The target is the cytotoxic translational repressor of a toxin-antitoxin stability system from Eubacteriales.

Target sequence: MRFVTTEKFERSFNRLSNQHALAVEKAIRMLTENTKHPSLRVKRVKGTKDIWEASATRSLRITFRFLAPDLIQLRNVGTHEQVFRPPY

Starting nanobody, numbered sequentially along the chain: QWQLVESGGGLVQAGGSLRLSCTASGFTVSEYSMAWYRQTAGNEREWVAFITDDGEIGYAKSVKGRFTISRDNAKNTVYLQMNSLKPEDTAVYYCATAEEGESFEVEYHWGQGTPVTVSS

This is the structural model for those sequences.
């Protein structure tokens, strides 16, 4: 599984502390290996057509979508309040 | 049933241009993300470009600035305009999409491919 990022994801990722950035990088690796990994708690964002969330930590979420075979788009990262706003 | 048919490949000299087409049937291209991939002999397919349902576009580093993805919704077709072609762009080009179910059931749909050869 490969991934691409949005500009919003890059900006949000760059604002993370070093500790949070490491946790998010680990979650991205796990997500690209297996989207069904239990610790990621992957689920669809309610009310969206194709936006999904994964948990990097108890409080940090990654939003993403499936674009095409073996390709996901990482859309945003942050706390629940920060990421669960349109366009996600 | 969902089908994708690529066309427009061929032989071209380095520095030249080609436009590839991917025509869909069984679904509306503007409702899904569409992507182009390419494959050289002995290697895995590599992602080249994508266009989303809401018009976001992305390119692989190796083609950014030379290739342009676009969509014509009236023709249910996605294009890949390939300019400044290099011998390294020689590959079979595929279009693809993902059909999402509600429970992580994602079905991938591929075209059969269109070969592109760039001679020096």
């Amino acid at each position: 599984m490969r991934f691409v990022t949005t500009e919003k994801f890059e900006r949000s990722f760059n604002r993370l502390s070093n500790q949070h950035a490491l946790a998010v990088e680990k979650a991205i690796r796990m997500l690209t290996e297996n989207t069904k990994h239990p610790s990621l708690r992957v689920k669809r964002v309610k009310g969206t057509k194709d936006i999904w969330e994964a948990s990097a930590t108890r409080s940090l979420r990654i939003t993403f979508r499936f674009l095409a075979p073996d390709l996901i788009q990482l859309r945003n990262v942050g706390t629940h309040e920060q990421v669960f706003r349109p366009p996600y | 049933q969902w089908q994708l048919v690529e066309s427009g490949g061929g032989l071209v000299q380095a520095g030249g241009s080609l436009r590839l087409s991917c025509t869909a049937s069984g679904f509306t291209v503007s409702e899904y993300s569409m992507a182009w991939y390419r494959q050289t002999a002995g290697n895995e397919r590599e992602w080249v470009a994508f266009i989303t349902d809401d018009g976001e576009i992305g390119y692989a580093k190796s083609v950014k600035g030379r290739f342009t993805i676009s969509r014509d919704n009236a023709k249910n077709t996605v294009y890949l305009q390939m300019n400044s072609l290099k011998p390294e762009d020689t590959a079979v080009y595929y279009c693809a999409t993902a059909e999402e179910g509600e429970s992580f059931e994602v079905e991938y749909h591929w075209g059969q491919g269109t070969p592109v050869t760039v001679s020096s």

All structures, and all verdicts on whether a mutation helps, harms or preserves binding, are computed rather than measured.

Phe50Trp enlarges a CDR2 residue of the binder that rests on the target's Val4, Leu67 and Leu71. The mutation is predicted to render the binder less potent at binding. The variant cannot be placed reliably on the target, so its contacts are unknown, but the indole may be too bulky for this hydrophobic patch.

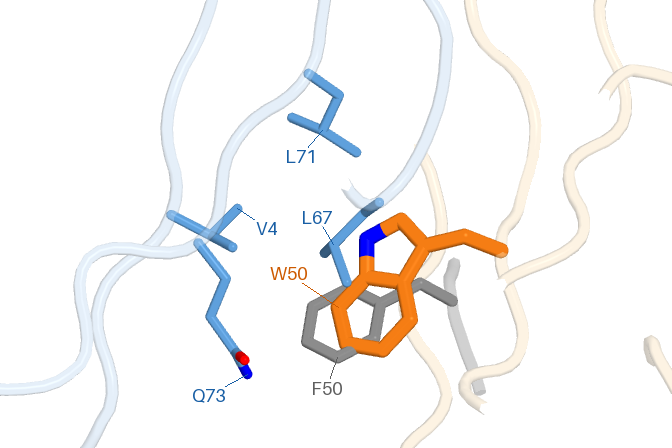
Phe50Trp, with the old side chain in gray, the new one in orange, and target residues Val4, Leu67, Leu71 and Gln73 in blue. In every panel, a dashed line is a polar contact in that particular model; the text follows the consensus of the predictions, so the two can differ.

Glu56Asp shortens a CDR2 side chain that hydrogen-bonds to the target's Gln73. Carrying it, the nanobody is predicted to bind much as the starting design does. Aspartate makes the same bond, which suggests that either length serves. Glu56 stays.

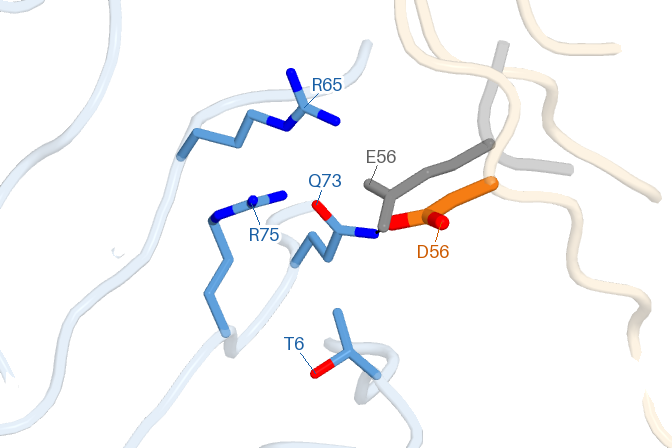
Glu56Asp beside target residues Thr6, Arg65, Gln73 and Arg75.

Tyr32Asn replaces a CDR1 ring that only grazes the target's Lys49. With this mutation, the binder is expected to bind about as tightly. Asparagine is just as marginal a neighbor of Lys49, so there seems to be little at stake in this pose. Tyr32 is retained.

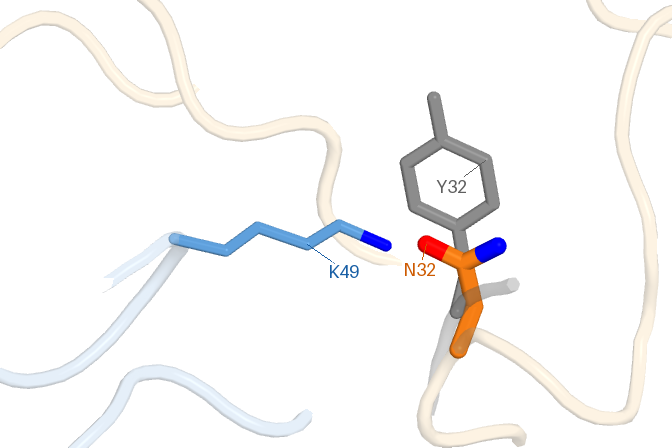
Tyr32Asn beside the target's Lys49.

Glu100Tyr changes a CDR3 residue lying against the target's Asp50 and Phe66. Computation predicts stronger binding. Tyrosine keeps both contacts and adds a hydrogen bond to the backbone of Phe66. That bond probably helps, as may the removal of a negative charge from beside Asp50. This variant becomes the working design.

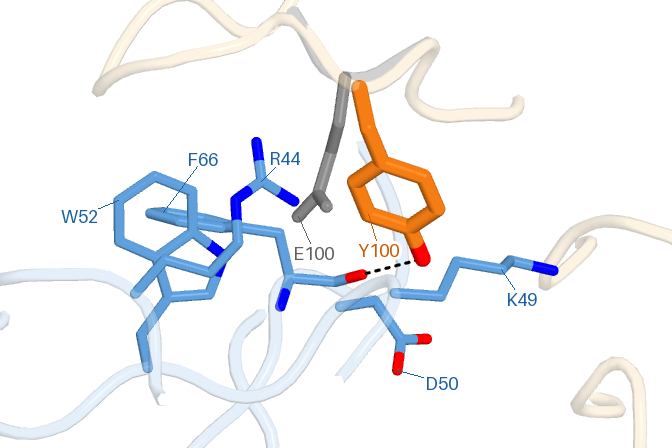
Glu100Tyr among target residues Arg44, Lys49, Asp50, Trp52 and Phe66.

Ser33Met puts a long, nonpolar side chain in CDR1, where serine touches the target's Leu67. In the model, it renders the binder far less potent. No dependable complex emerges. Although methionine suits a leucine chemically, there is probably too little room for it here.

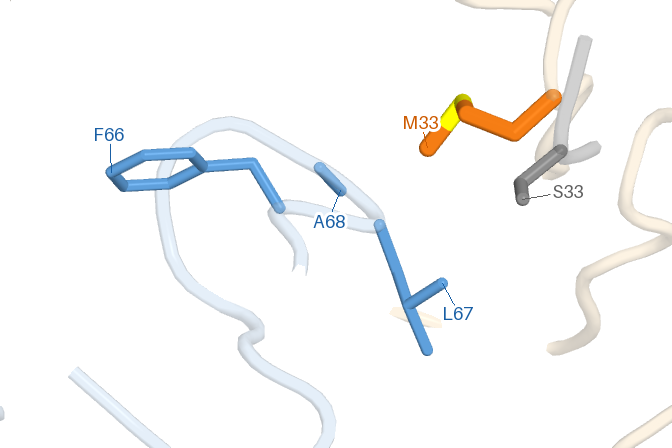
Ser33Met near target residues Phe66, Leu67 and Ala68.

Thr52Asp adds a charge in CDR2, where threonine leans on the target's Arg65. The variant is predicted to be a weaker binder than the working design. Its placement is uncertain, so no contacts explain why an acid fares poorly near arginine. One possibility is repulsion within a binder loop that already holds Asp53, Asp54 and Glu56.

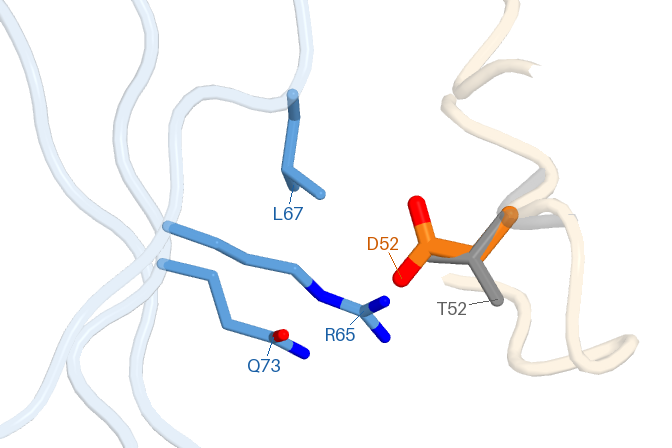
Thr52Asp, laid onto the earlier design's pose, with target residues Arg65, Leu67 and Gln73.

Gly101Leu gives a side chain to a CDR3 position whose backbone hydrogen-bonds to the target's Arg44. With it, the binder is expected to bind more tightly. Leucine itself only brushes Arg44, and the hydrogen bond is absent, while the binder's Phe104 leaves the target's Lys36 and Val42 to lie against Arg44. The benefit may therefore be indirect, arising from a reshaped or less flexible loop. Leu101 joins Tyr100 in the working design.

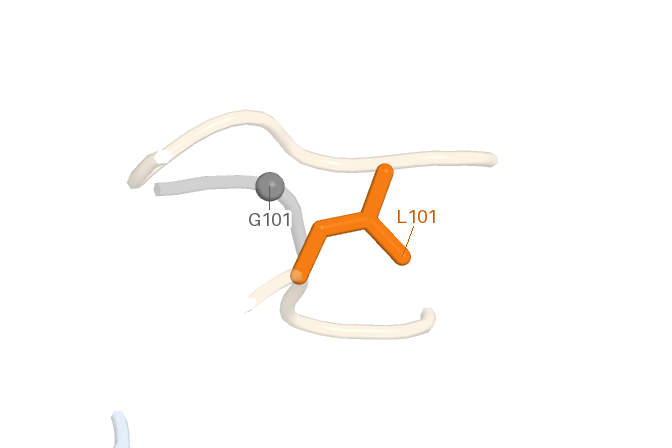
Gly101Leu, with no target residue near enough to be drawn.

Ser33Thr adds a methyl group to the CDR1 serine that meets the target's Leu67. The calculation predicts weakened binding. Threonine still touches Leu67, so the contacts alone do not account for the loss. Taken with the methionine result, it suggests a space that fits only a very small residue.

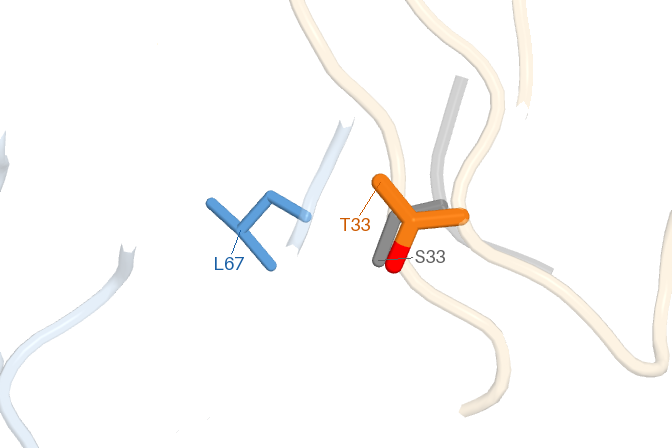
Ser33Thr beside the target's Leu67.

Ala98Tyr places a large ring in CDR3, where alanine makes glancing contact with the target's Phe66, Leu67 and Ala68. This is predicted to render the binder much less potent. The model finds no trustworthy binding position, plausibly because the target's strand runs too close to admit a tyrosine.

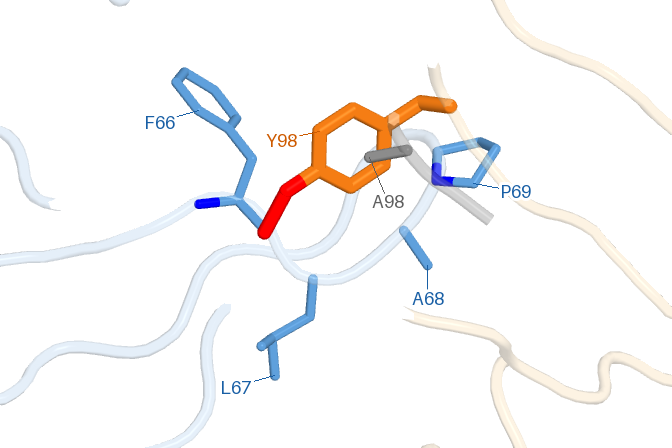
Ala98Tyr with target residues Phe66, Leu67, Ala68 and Pro69.

Tyr108Phe removes the hydroxyl from a CDR3 ring that covers the target's Ala68 and Pro69. Carrying it, the nanobody is computed to be about as strong a binder as the working design. Phenylalanine covers the same residues, implying that the ring does the work. Tyr108 stays.

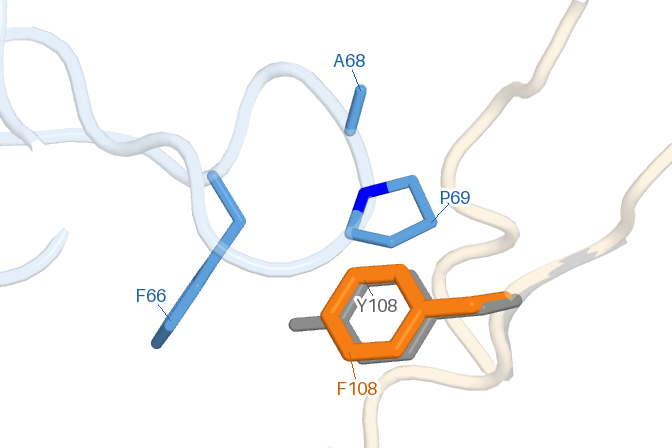
Tyr108Phe with target residues Phe66, Ala68 and Pro69.

Asp53Lys reverses a charge in CDR2. The aspartate forms salt bridges with the target's Lys49 and Arg65, and also sits close to its Asp50. With the reversal, tighter binding is expected. Lys53 pairs with Asp50, and turning that repulsion into attraction apparently outweighs the lost bridges. Neighbors shift too: the binder's Tyr32 now packs against and hydrogen-bonds to Lys49, while its Glu31 loses a backbone bond to that lysine and its Thr52 leaves Arg65. The working design takes on Lys53.

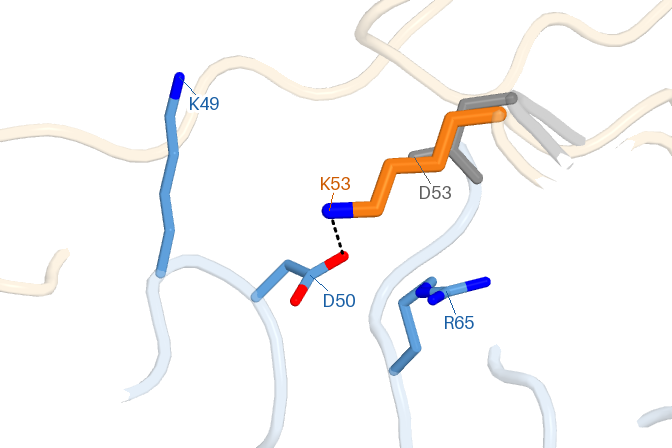
Asp53Lys among target residues Lys49, Asp50 and Arg65.

Ser33Thr is now made with Lys53 present, the serine still resting on the target's Leu67. Here it is predicted to weaken binding greatly. Threonine keeps the Leu67 contact, but the binder's Tyr32 loses the target's Lys49, and its Val106 loses the target's Trp52. New packing appears from the binder's Tyr100 to the target's Phe66, and from the binder's Phe104 to the target's Lys43 and Trp52. A little extra bulk seems to displace the surrounding loops, at a cost these new contacts do not repay.

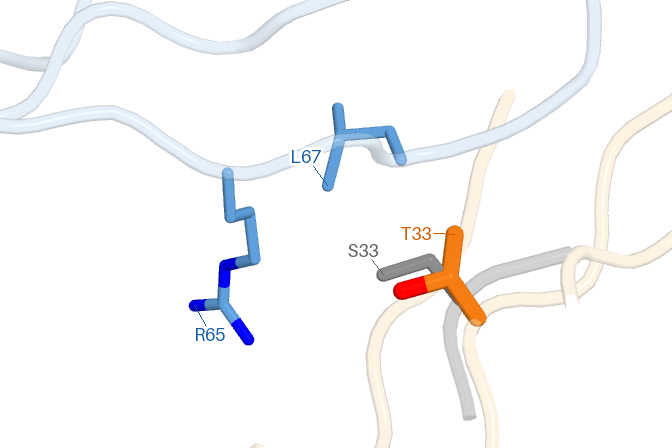
Ser33Thr with target residues Arg65 and Leu67.

Tyr100Pro replaces the CDR3 ring that now lies against the target's Lys49, Asp50 and Trp52 and hydrogen-bonds to the backbone of its Phe66. As modelled, the mutation renders the binder less potent. Proline reaches only Asp50, and the binder's Tyr32 lets go of Lys49, although its Ala98 gains contact with the target's Ala68. Like glutamate, proline lacks the aromatic ring and the bond to Phe66, which probably explains the preference for tyrosine.

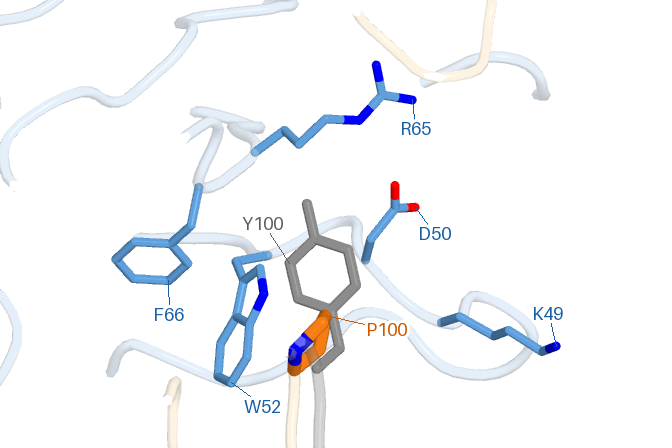
Tyr100Pro among target residues Lys49, Asp50, Trp52, Arg65 and Phe66.

Tyr108Phe is repeated on the working design containing Lys53, where the tyrosine still covers the target's Ala68 and Pro69. The binder is expected to hold about as tightly as before. Both contacts persist, and the hydroxyl again looks dispensable. The mutation is not carried forward.

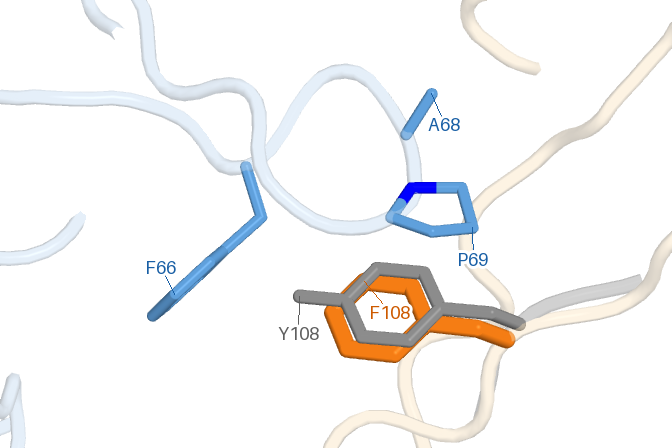
Tyr108Phe beside the target's Phe66, Ala68 and Pro69.

Phe104Asp puts an acid in place of a CDR3 ring lying on the target's Arg44. Computation indicates stronger binding. Aspartate stays against Arg44, forms a salt bridge with it, and gains a backbone hydrogen bond with the target's Trp52. Elsewhere, the binder's Tyr100 settles onto the target's Phe66, and its Tyr32 stops packing against the target's Lys49. Charge pairing probably suits this arginine better than aromatic contact alone. Asp104 enters the working design.

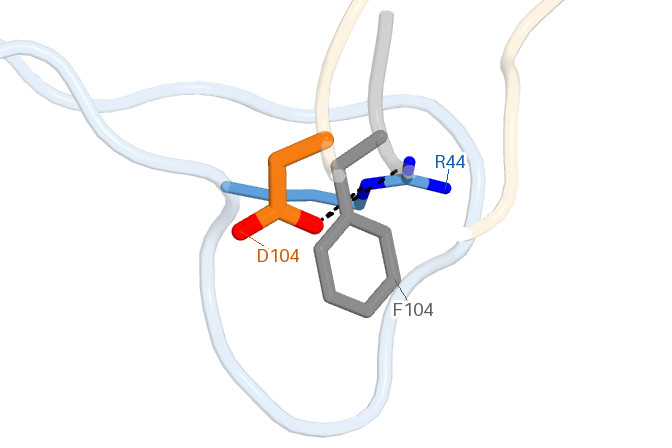
Phe104Asp beside the target's Arg44.

Tyr108Val swaps the CDR3 ring over the target's Ala68 and Pro69 for a short, branched side chain. The result is predicted to be a far weaker binder than the working design. No reliable pose is obtained. Since phenylalanine is tolerated, the likely cause is that valine lacks the reach and flat surface of a ring.

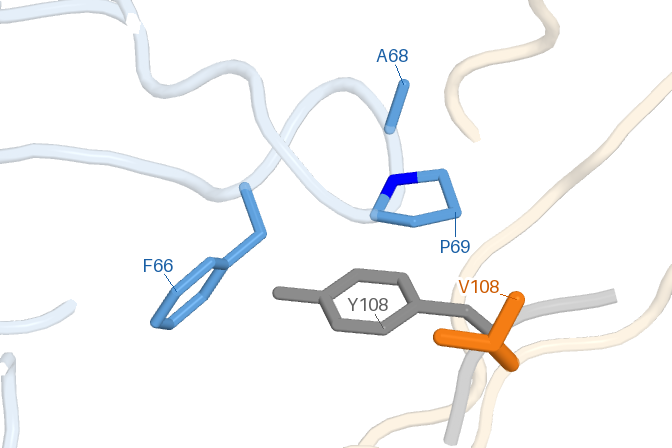
Tyr108Val with target residues Phe66, Ala68 and Pro69.

The best design of the series carries Asp53Lys, Glu100Tyr, Gly101Leu and Phe104Asp. It is predicted to bind far better than the starting nanobody, and its interface is modelled with confidence.

Final sequence: QWQLVESGGGLVQAGGSLRLSCTASGFTVSEYSMAWYRQTAGNEREWVAFITKDGEIGYAKSVKGRFTISRDNAKNTVYLQMNSLKPEDTAVYYCATAEYLESDEVEYHWGQGTPVTVSS

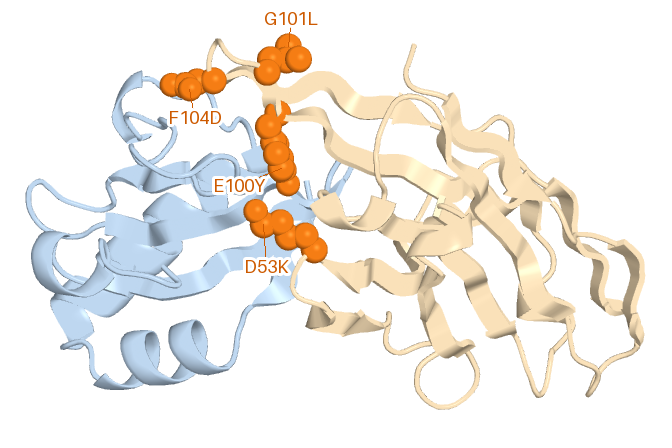
The whole final complex, with the target in pale blue, the binder in pale orange, and the side chains that differ from the start as orange spheres.

The predictions favor a binder that covers the target's nonpolar surface with aromatic rings. The binder's Trp47 and Phe50 share the patch formed by the target's Val4, Leu67 and Leu71, while its Tyr37, Tyr108 and Trp110 gather around the target's Pro69. Of these binder positions, only 50 and 108 are tested: the former prefers phenylalanine to tryptophan, and the latter accepts tyrosine or phenylalanine. Binder position 100 favors a tyrosine that both packs and hydrogen-bonds to the target's Phe66 backbone, and position 101 favors leucine over glycine, perhaps for loop shape.

Around this core, the models favor charges matched to their neighbors. The binder's Lys53 pairs with the target's Asp50, and its Asp104 with the target's Arg44. Its Asp54 and Glu56 meet the target's Arg65, with Glu56 also reaching Arg75. Binder positions 33 and 98, which face the strand around the target's Leu67, fare best as serine and alanine. The predictions argue against enlarging either one, adding an acid at position 52, or giving up the aromatic ring at position 100 or 108.